A binder at this site had to cover greasy and aromatic side chains while accommodating the charges and exposed backbone around them. The target was an MbcA/ParS/Xre antitoxin family protein from Thioalkalivibrio, and the binder a 93-residue minibinder. All structures and binding outcomes here were computed, not measured.

Target sequence: MAEQNEIEVRVARIREKAAVIFEDPEKAEHWMRARNRVLEAAPIDLLDSDEGAEMVETVLHRIEHGVFS

Starting design: MSAVERLKEVLEKNKNEPPLLVGDLLFAFYIKVVGDEKSGVPKEEKEEIKKIMIESFLKLGKDHPKKKEDLKEIAKDIYPEDKKEIDKLFSKV

Predicted starting complex, target first:
């Protein structure tokens, strides 16, 4: 229960962060659902584990600072 | 700054990064800057962006042969309508 809630909170935070970075929820969802060759998976499919969520956050950080700064 | 100028700036800023990271950043750039009609990018700039994108992926693949197939697939993800032409161009690299 508490661990599932923490996972859901982290997932919601990551999806919100993506929406802010892309400045459009639809663009963020497109990115989340597309296969990412660095991650070797769609980001949305990695969010149900702590390790996968951390990998997605790392990639989002790189995008934020490498493309949109 | 135009979308073409922003793309060139992204490429210069990241020229020393690992090739798959560069490819990933170009995919994100495309989604945010070009990826729908709301972006307001003129058709002429979209064509120039496509030219620069494909040239950049080809150069990355030439410079990093072990990553060539992954880079080709990213380029095809960006431009799915051009998969056959992208395959052809990469076969020459």

Each variant was made from the best design so far and compared with it. Mutations always refer to the binder.

The first variant combined Ala28Phe and Ile31Ala in helix 2. Ala28 had rested against target Phe22 and Ile63, and Ile31 against target Phe22, Lys27, His30 and Trp31. The pair was a large predicted loss for binding. No reliable bound arrangement emerged. Crowding at 28 or a cavity at 31 could have been responsible.

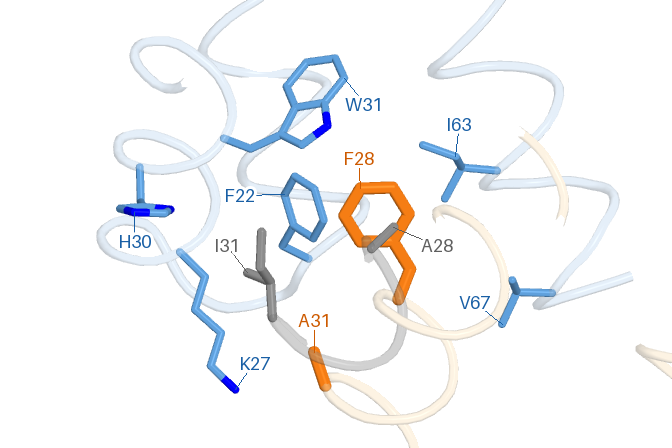
Ala28Phe and Ile31Ala near target Phe22, Trp31 and Ile63, with old side chains gray, new ones orange and target residues blue. Only one of the repeated predictions is pictured each time, with dashes for its possible hydrogen bonds; the text goes by what most predictions agree on, which may be fewer bonds.

Next came Leu25Gln and Asp36Trp. Leu25, in helix 2, had touched target Ile63 and Val67, while the loop residue Asp36 sat near the like-charged target Asp24. Predicted binding was about equivalent, so the starting design stayed. Gln25 hydrogen-bonded to the backbone of target Arg62 and kept contact with Val67, and Trp36 lay against target Glu26 and Lys27. These gains may have offset losing the Ile63 contact.

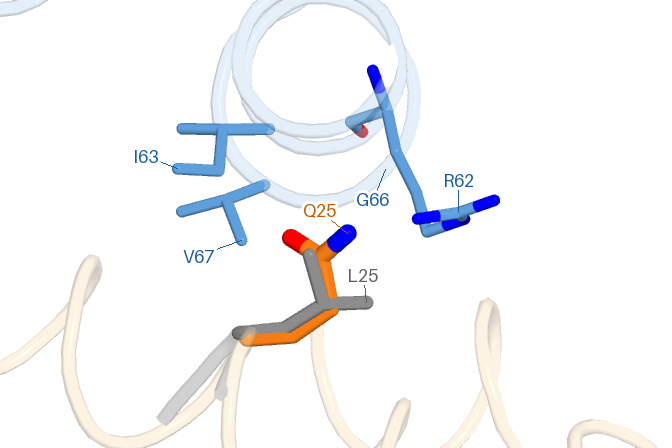
Leu25Gln with target Arg62, Ile63, Gly66 and Val67.

Asp24Asn and Glu73Gln each removed a negative charge. Binder Asp24 had hydrogen-bonded to target Asn36 and touched Val38, while Glu73, in helix 4, grazed target Arg37. As far as predicted binding went, the pair was detrimental. Asn24 kept its predecessor's contacts and Gln73 settled against Arg37, but binder Lys38 lost its salt bridge to target Asp24. Less negative charge near Arg37 was a possible cause.

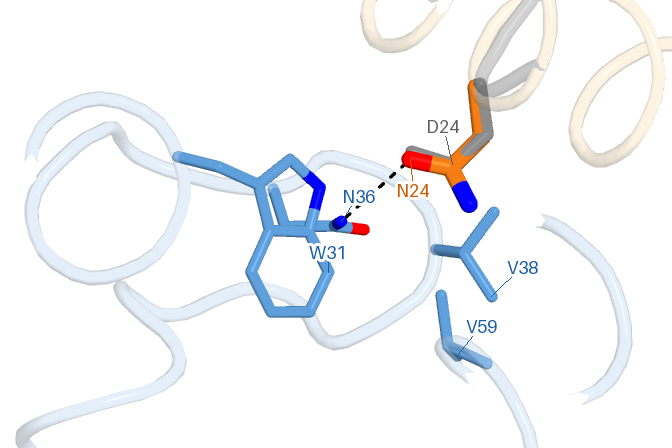
Asp24Asn with target Trp31, Asn36, Val38 and Val59.

Met53Ile changed a helix 3 residue with no lasting target contact. The thing to know was that it weakened the modelled interaction. Ile53 also stayed clear of the target, so contacts offered no explanation. A β-branched side chain may have suited the helix less well.

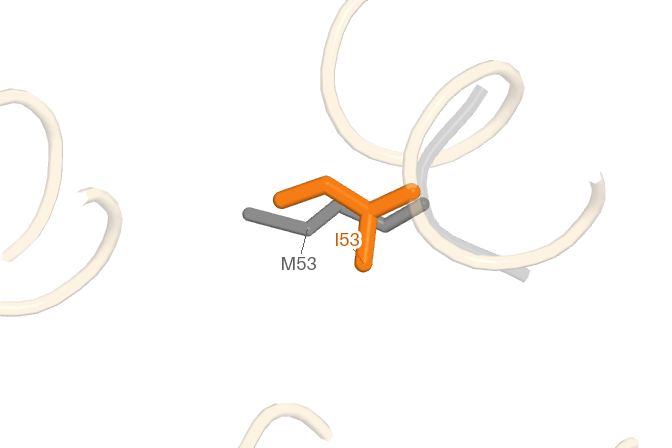
Met53Ile, with no target residue close enough to draw.

Asn14Phe was paired with Asp36Asn. Asn14, in helix 1, had hydrogen-bonded to the backbone of target Gly66, and binder Asp36 lay near target Asp24. Introducing both sharply lowered predicted binding. The complex could not be modelled with confidence. Phenylalanine's ring could not supply that hydrogen bond, though neither mutation could be blamed individually.

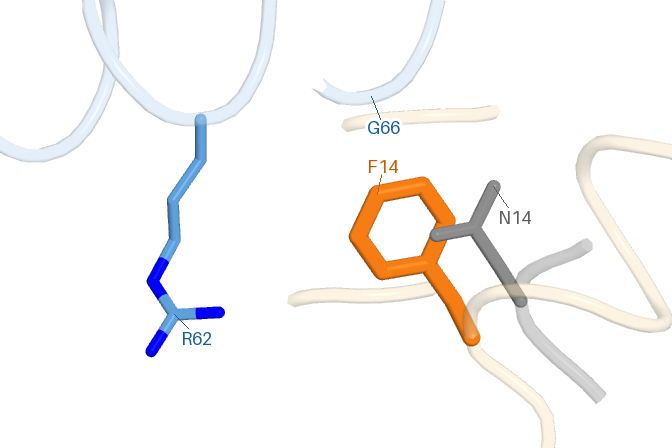
Asn14Phe with target Arg62 and Gly66.

Asp36Glu lengthened the acidic loop residue near target Asp24. It was a predicted loss for binding. Glu36 now approached target Glu26, another acid, and binder Lys38 lost its salt bridge. Since tryptophan had been tolerated here in a pair, misplaced charge seemed a likelier cause than size.

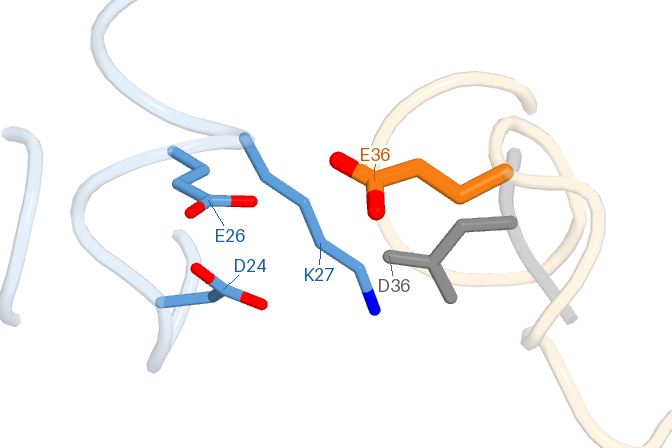
Asp36Glu with target Asp24, Glu26 and Lys27.

Phe29Met replaced a helix 2 ring that leaned on target Val67. Against the best design so far, it was computed to be roughly equivalent and was not kept. Met29 also touched Val67, suggesting that a flexible hydrophobic chain could do the ring's job.

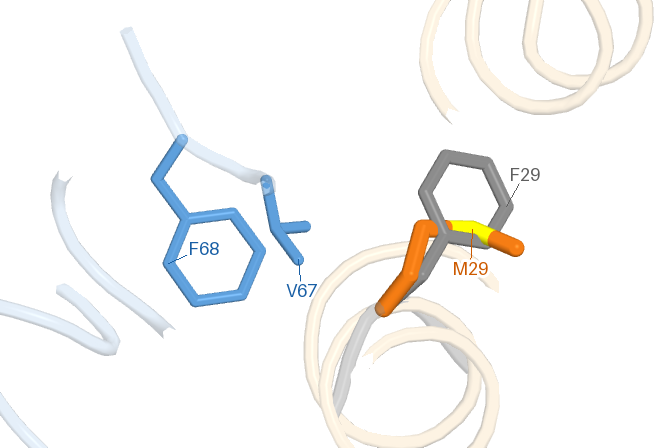
Phe29Met with target Val67 and Phe68.

Glu73Trp put a large ring where glutamate had only brushed target Arg37. For predicted binding, this was detrimental. Trp73 did lie against the arginine, but, like Gln73 earlier, it lacked a negative charge. Attraction at a distance may have been worth more than closer contact.

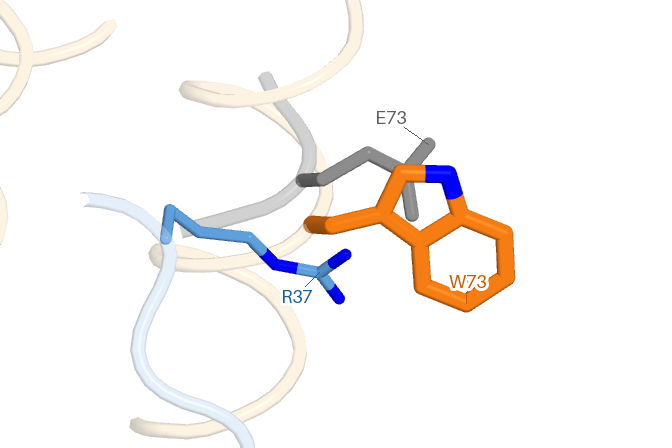
Glu73Trp with target Arg37.

Lys32Thr shortened a well-connected helix 2 residue. Lys32 had formed a salt bridge with target Glu23, hydrogen-bonded to the backbone of Ile21, and lain along Phe22 and Phe68. The mutation weakened the predicted interaction. Thr32 kept the aromatic contacts and a backbone hydrogen bond to target Lys27, but lost Glu23 and Ile21, and several contacts elsewhere disappeared. Threonine presumably lacked the necessary reach and charge.

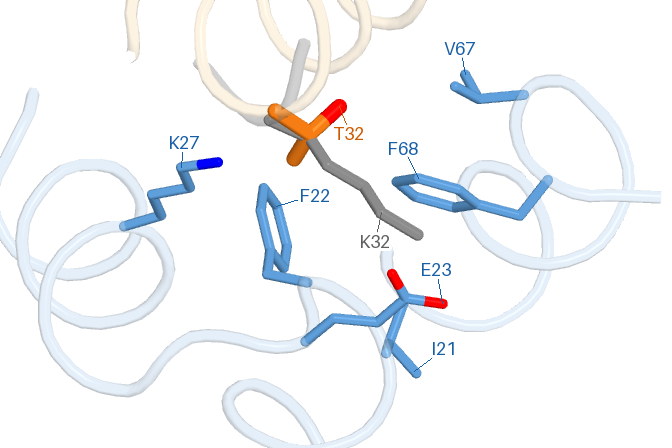
Lys32Thr with target Ile21, Phe22, Glu23 and Phe68.

Ile31Leu moved a branch in the side chain nestled among target Phe22, Lys27, His30 and Trp31. Introducing it lowered predicted binding. Leu31 still met the three rings but traded its packing against Lys27 for a backbone hydrogen bond, and binder Asp24 lost touch with target Val38. The pocket apparently distinguished shapes of equal size.

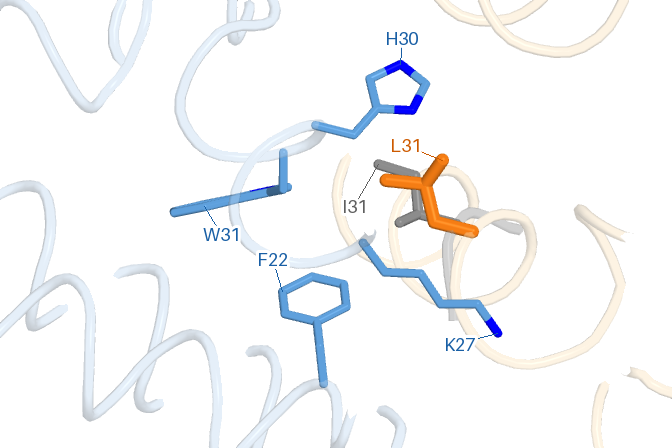
Ile31Leu with target Phe22, Lys27, His30 and Trp31.

Phe29Trp and Ile31Gly enlarged the residue beside target Val67 and removed the side chain from that same pocket. Together they were a large predicted loss for binding. No dependable placement was found. Glycine would leave a cavity and loosen the helix, consistent with the other replacements of Ile31, but the tryptophan could also have contributed.

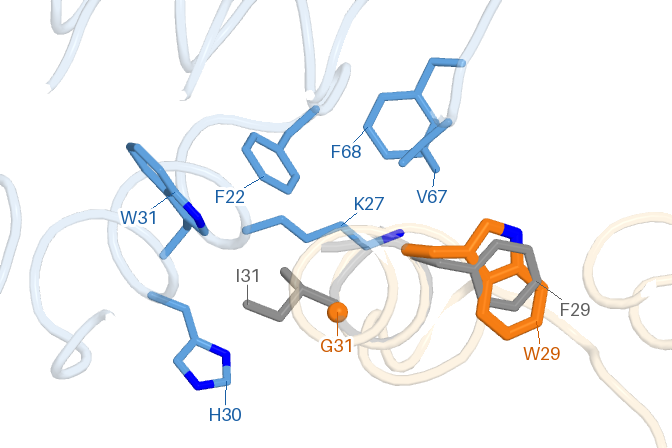
Ile31Gly and Phe29Trp laid onto the earlier design's pose, near target Phe22, Trp31, Val67 and Phe68.

Val33Asn in helix 2 and Glu69Asn in helix 4 changed residues with no persistent target contact. The variant was predicted to bind better and became the best design so far. Asn33 just grazed target Phe68, while Asn69 made no steady contact. Elsewhere, binder Glu17 formed a salt bridge with target Arg62, and binder Leu20 and Asp36 met target Arg37 and Lys27, respectively, although binder Asp24 left target Val38. The benefit seemed indirect and could not be assigned to either mutation.

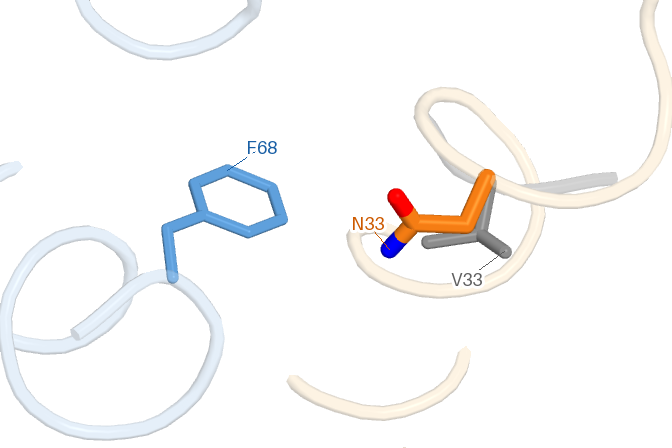
Val33Asn with target Phe68.

On this new background, Asn14Ala removed the amide that bonded to the backbone of target Gly66. As far as modelled binding went, it was detrimental. Ala14 made no lasting target contact. With the earlier phenylalanine variant, this suggested that the hydrogen bond helped anchor helix 1.

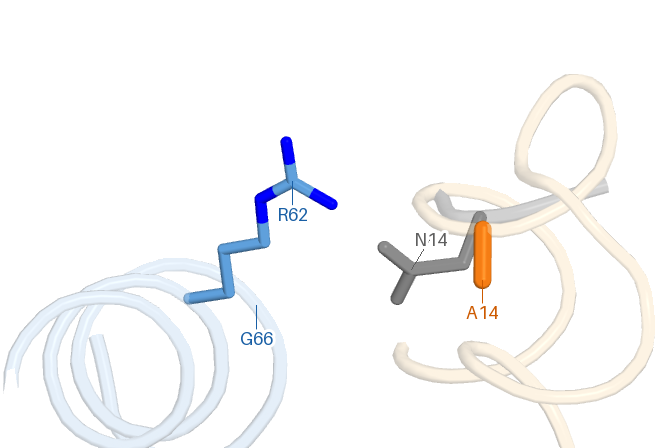
Asn14Ala with target Arg62 and Gly66.

Glu17Lys reversed the charge of the loop residue salt-bridged to target Arg62. It strengthened the predicted interaction and was carried forward. Lys17 had no steady partner, while binder Leu20 and Asp24 gained contact with target Val38 and binder Asp70 lost target Arg37. A slight repositioning may have helped, but the contacts did not clearly explain the gain.

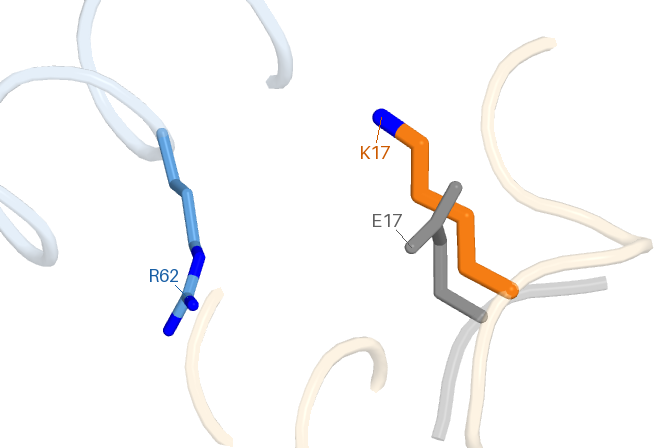
Glu17Lys with target Arg62.

Asp24Glu lengthened the helix 2 acid that hydrogen-bonded to target Asn36 and touched Val38. Introducing it raised predicted binding, and it joined the best design so far. Glu24 preserved those contacts, fitted closer against Asn36 and added a hydrogen bond to the backbone of target Arg37. The extra methylene probably let the carboxylate reach further into this target loop while retaining the charge that Asn24 had lacked.

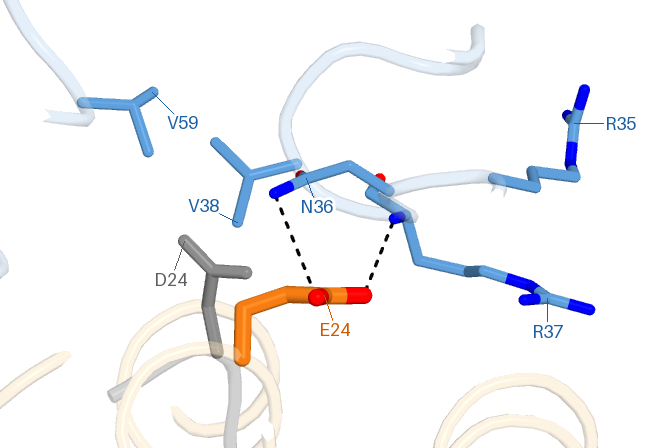
Asp24Glu with target Arg35, Asn36, Arg37 and Val38.

Lys17Glu came with Lys72Arg. Lys17 had by then been skimming target Gly66, and Lys72, in helix 4, had no regular target contact. The pair was predicted to be about binding-neutral and was not kept. Glu17 regained its salt bridge to target Arg62, Arg72 stayed clear, and binder Lys38 lost its bridge to target Asp24. Any advantage of lysine at 17 therefore seemed to depend on context.

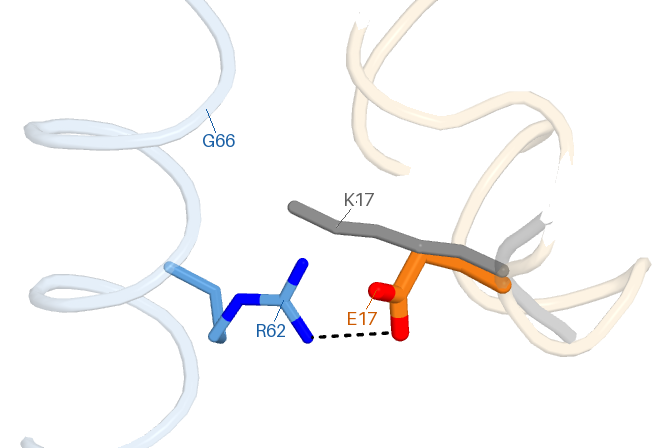
Lys17Glu with target Arg62 and Gly66.

Phe27Arg replaced a helix 2 ring lying against target Trp31 and Ala34. Compared with the best design so far, predicted binding was about equivalent, and Phe27 stayed. Arg27 gave up those contacts but hydrogen-bonded to the backbone of target Arg35, and binder Glu24 and Glu73 closed against target Arg37. The new contacts plausibly balanced the lost ones.

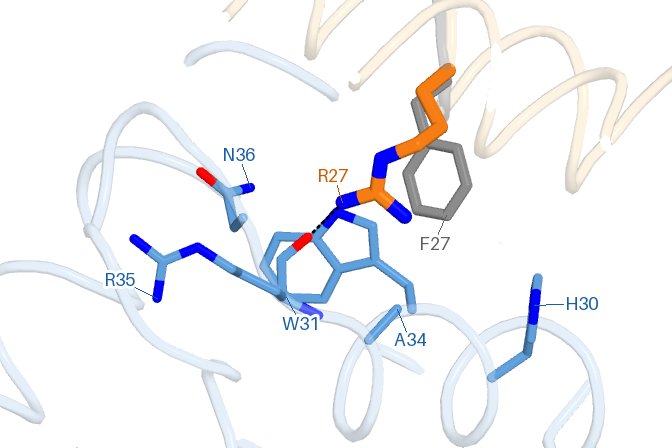
Phe27Arg with target Trp31, Ala34 and Arg35.

The best design overall carried Glu17Lys, Asp24Glu, Val33Asn and Glu69Asn. It was predicted to bind far better than the starting design, with a confidently modelled interface.

Final design: MSAVERLKEVLEKNKNKPPLLVGELLFAFYIKNVGDEKSGVPKEEKEEIKKIMIESFLKLGKDHPKKKNDLKEIAKDIYPEDKKEIDKLFSKV

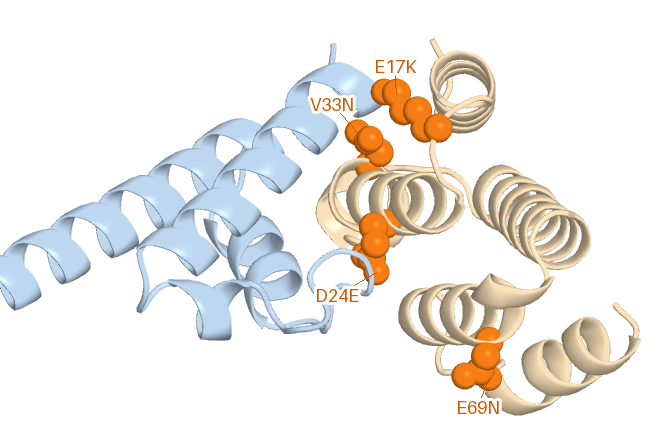
The final complex, with the target pale blue, the binder pale orange and side chains that differ from the start as orange spheres.

The predictions favored an interface carried by binder helix 2. They preferred isoleucine at 31 among target Phe22, His30 and Trp31, lysine at 32 reaching target Glu23 and the Ile21 backbone, and glutamate at 24 along the target's Asn36 to Val38 loop. Small Ala28 probably suited its place against target Phe22 and Ile63, though it was never changed alone. Outside this helix, they favored Asn14 bonding to the backbone of target Gly66, and acidic helix 4 residues such as Glu73 near target Arg37. Position 29 accepted phenylalanine or methionine, and 27 phenylalanine or arginine.

The predictions argued against reshaping or shrinking Ile31, shortening Lys32, removing the Asn14 amide, extending the acid at 36 toward target Glu26, and putting isoleucine in place of Met53. They also cautioned against valuing a new contact for its own sake, since Trp73 gained one and fared worse.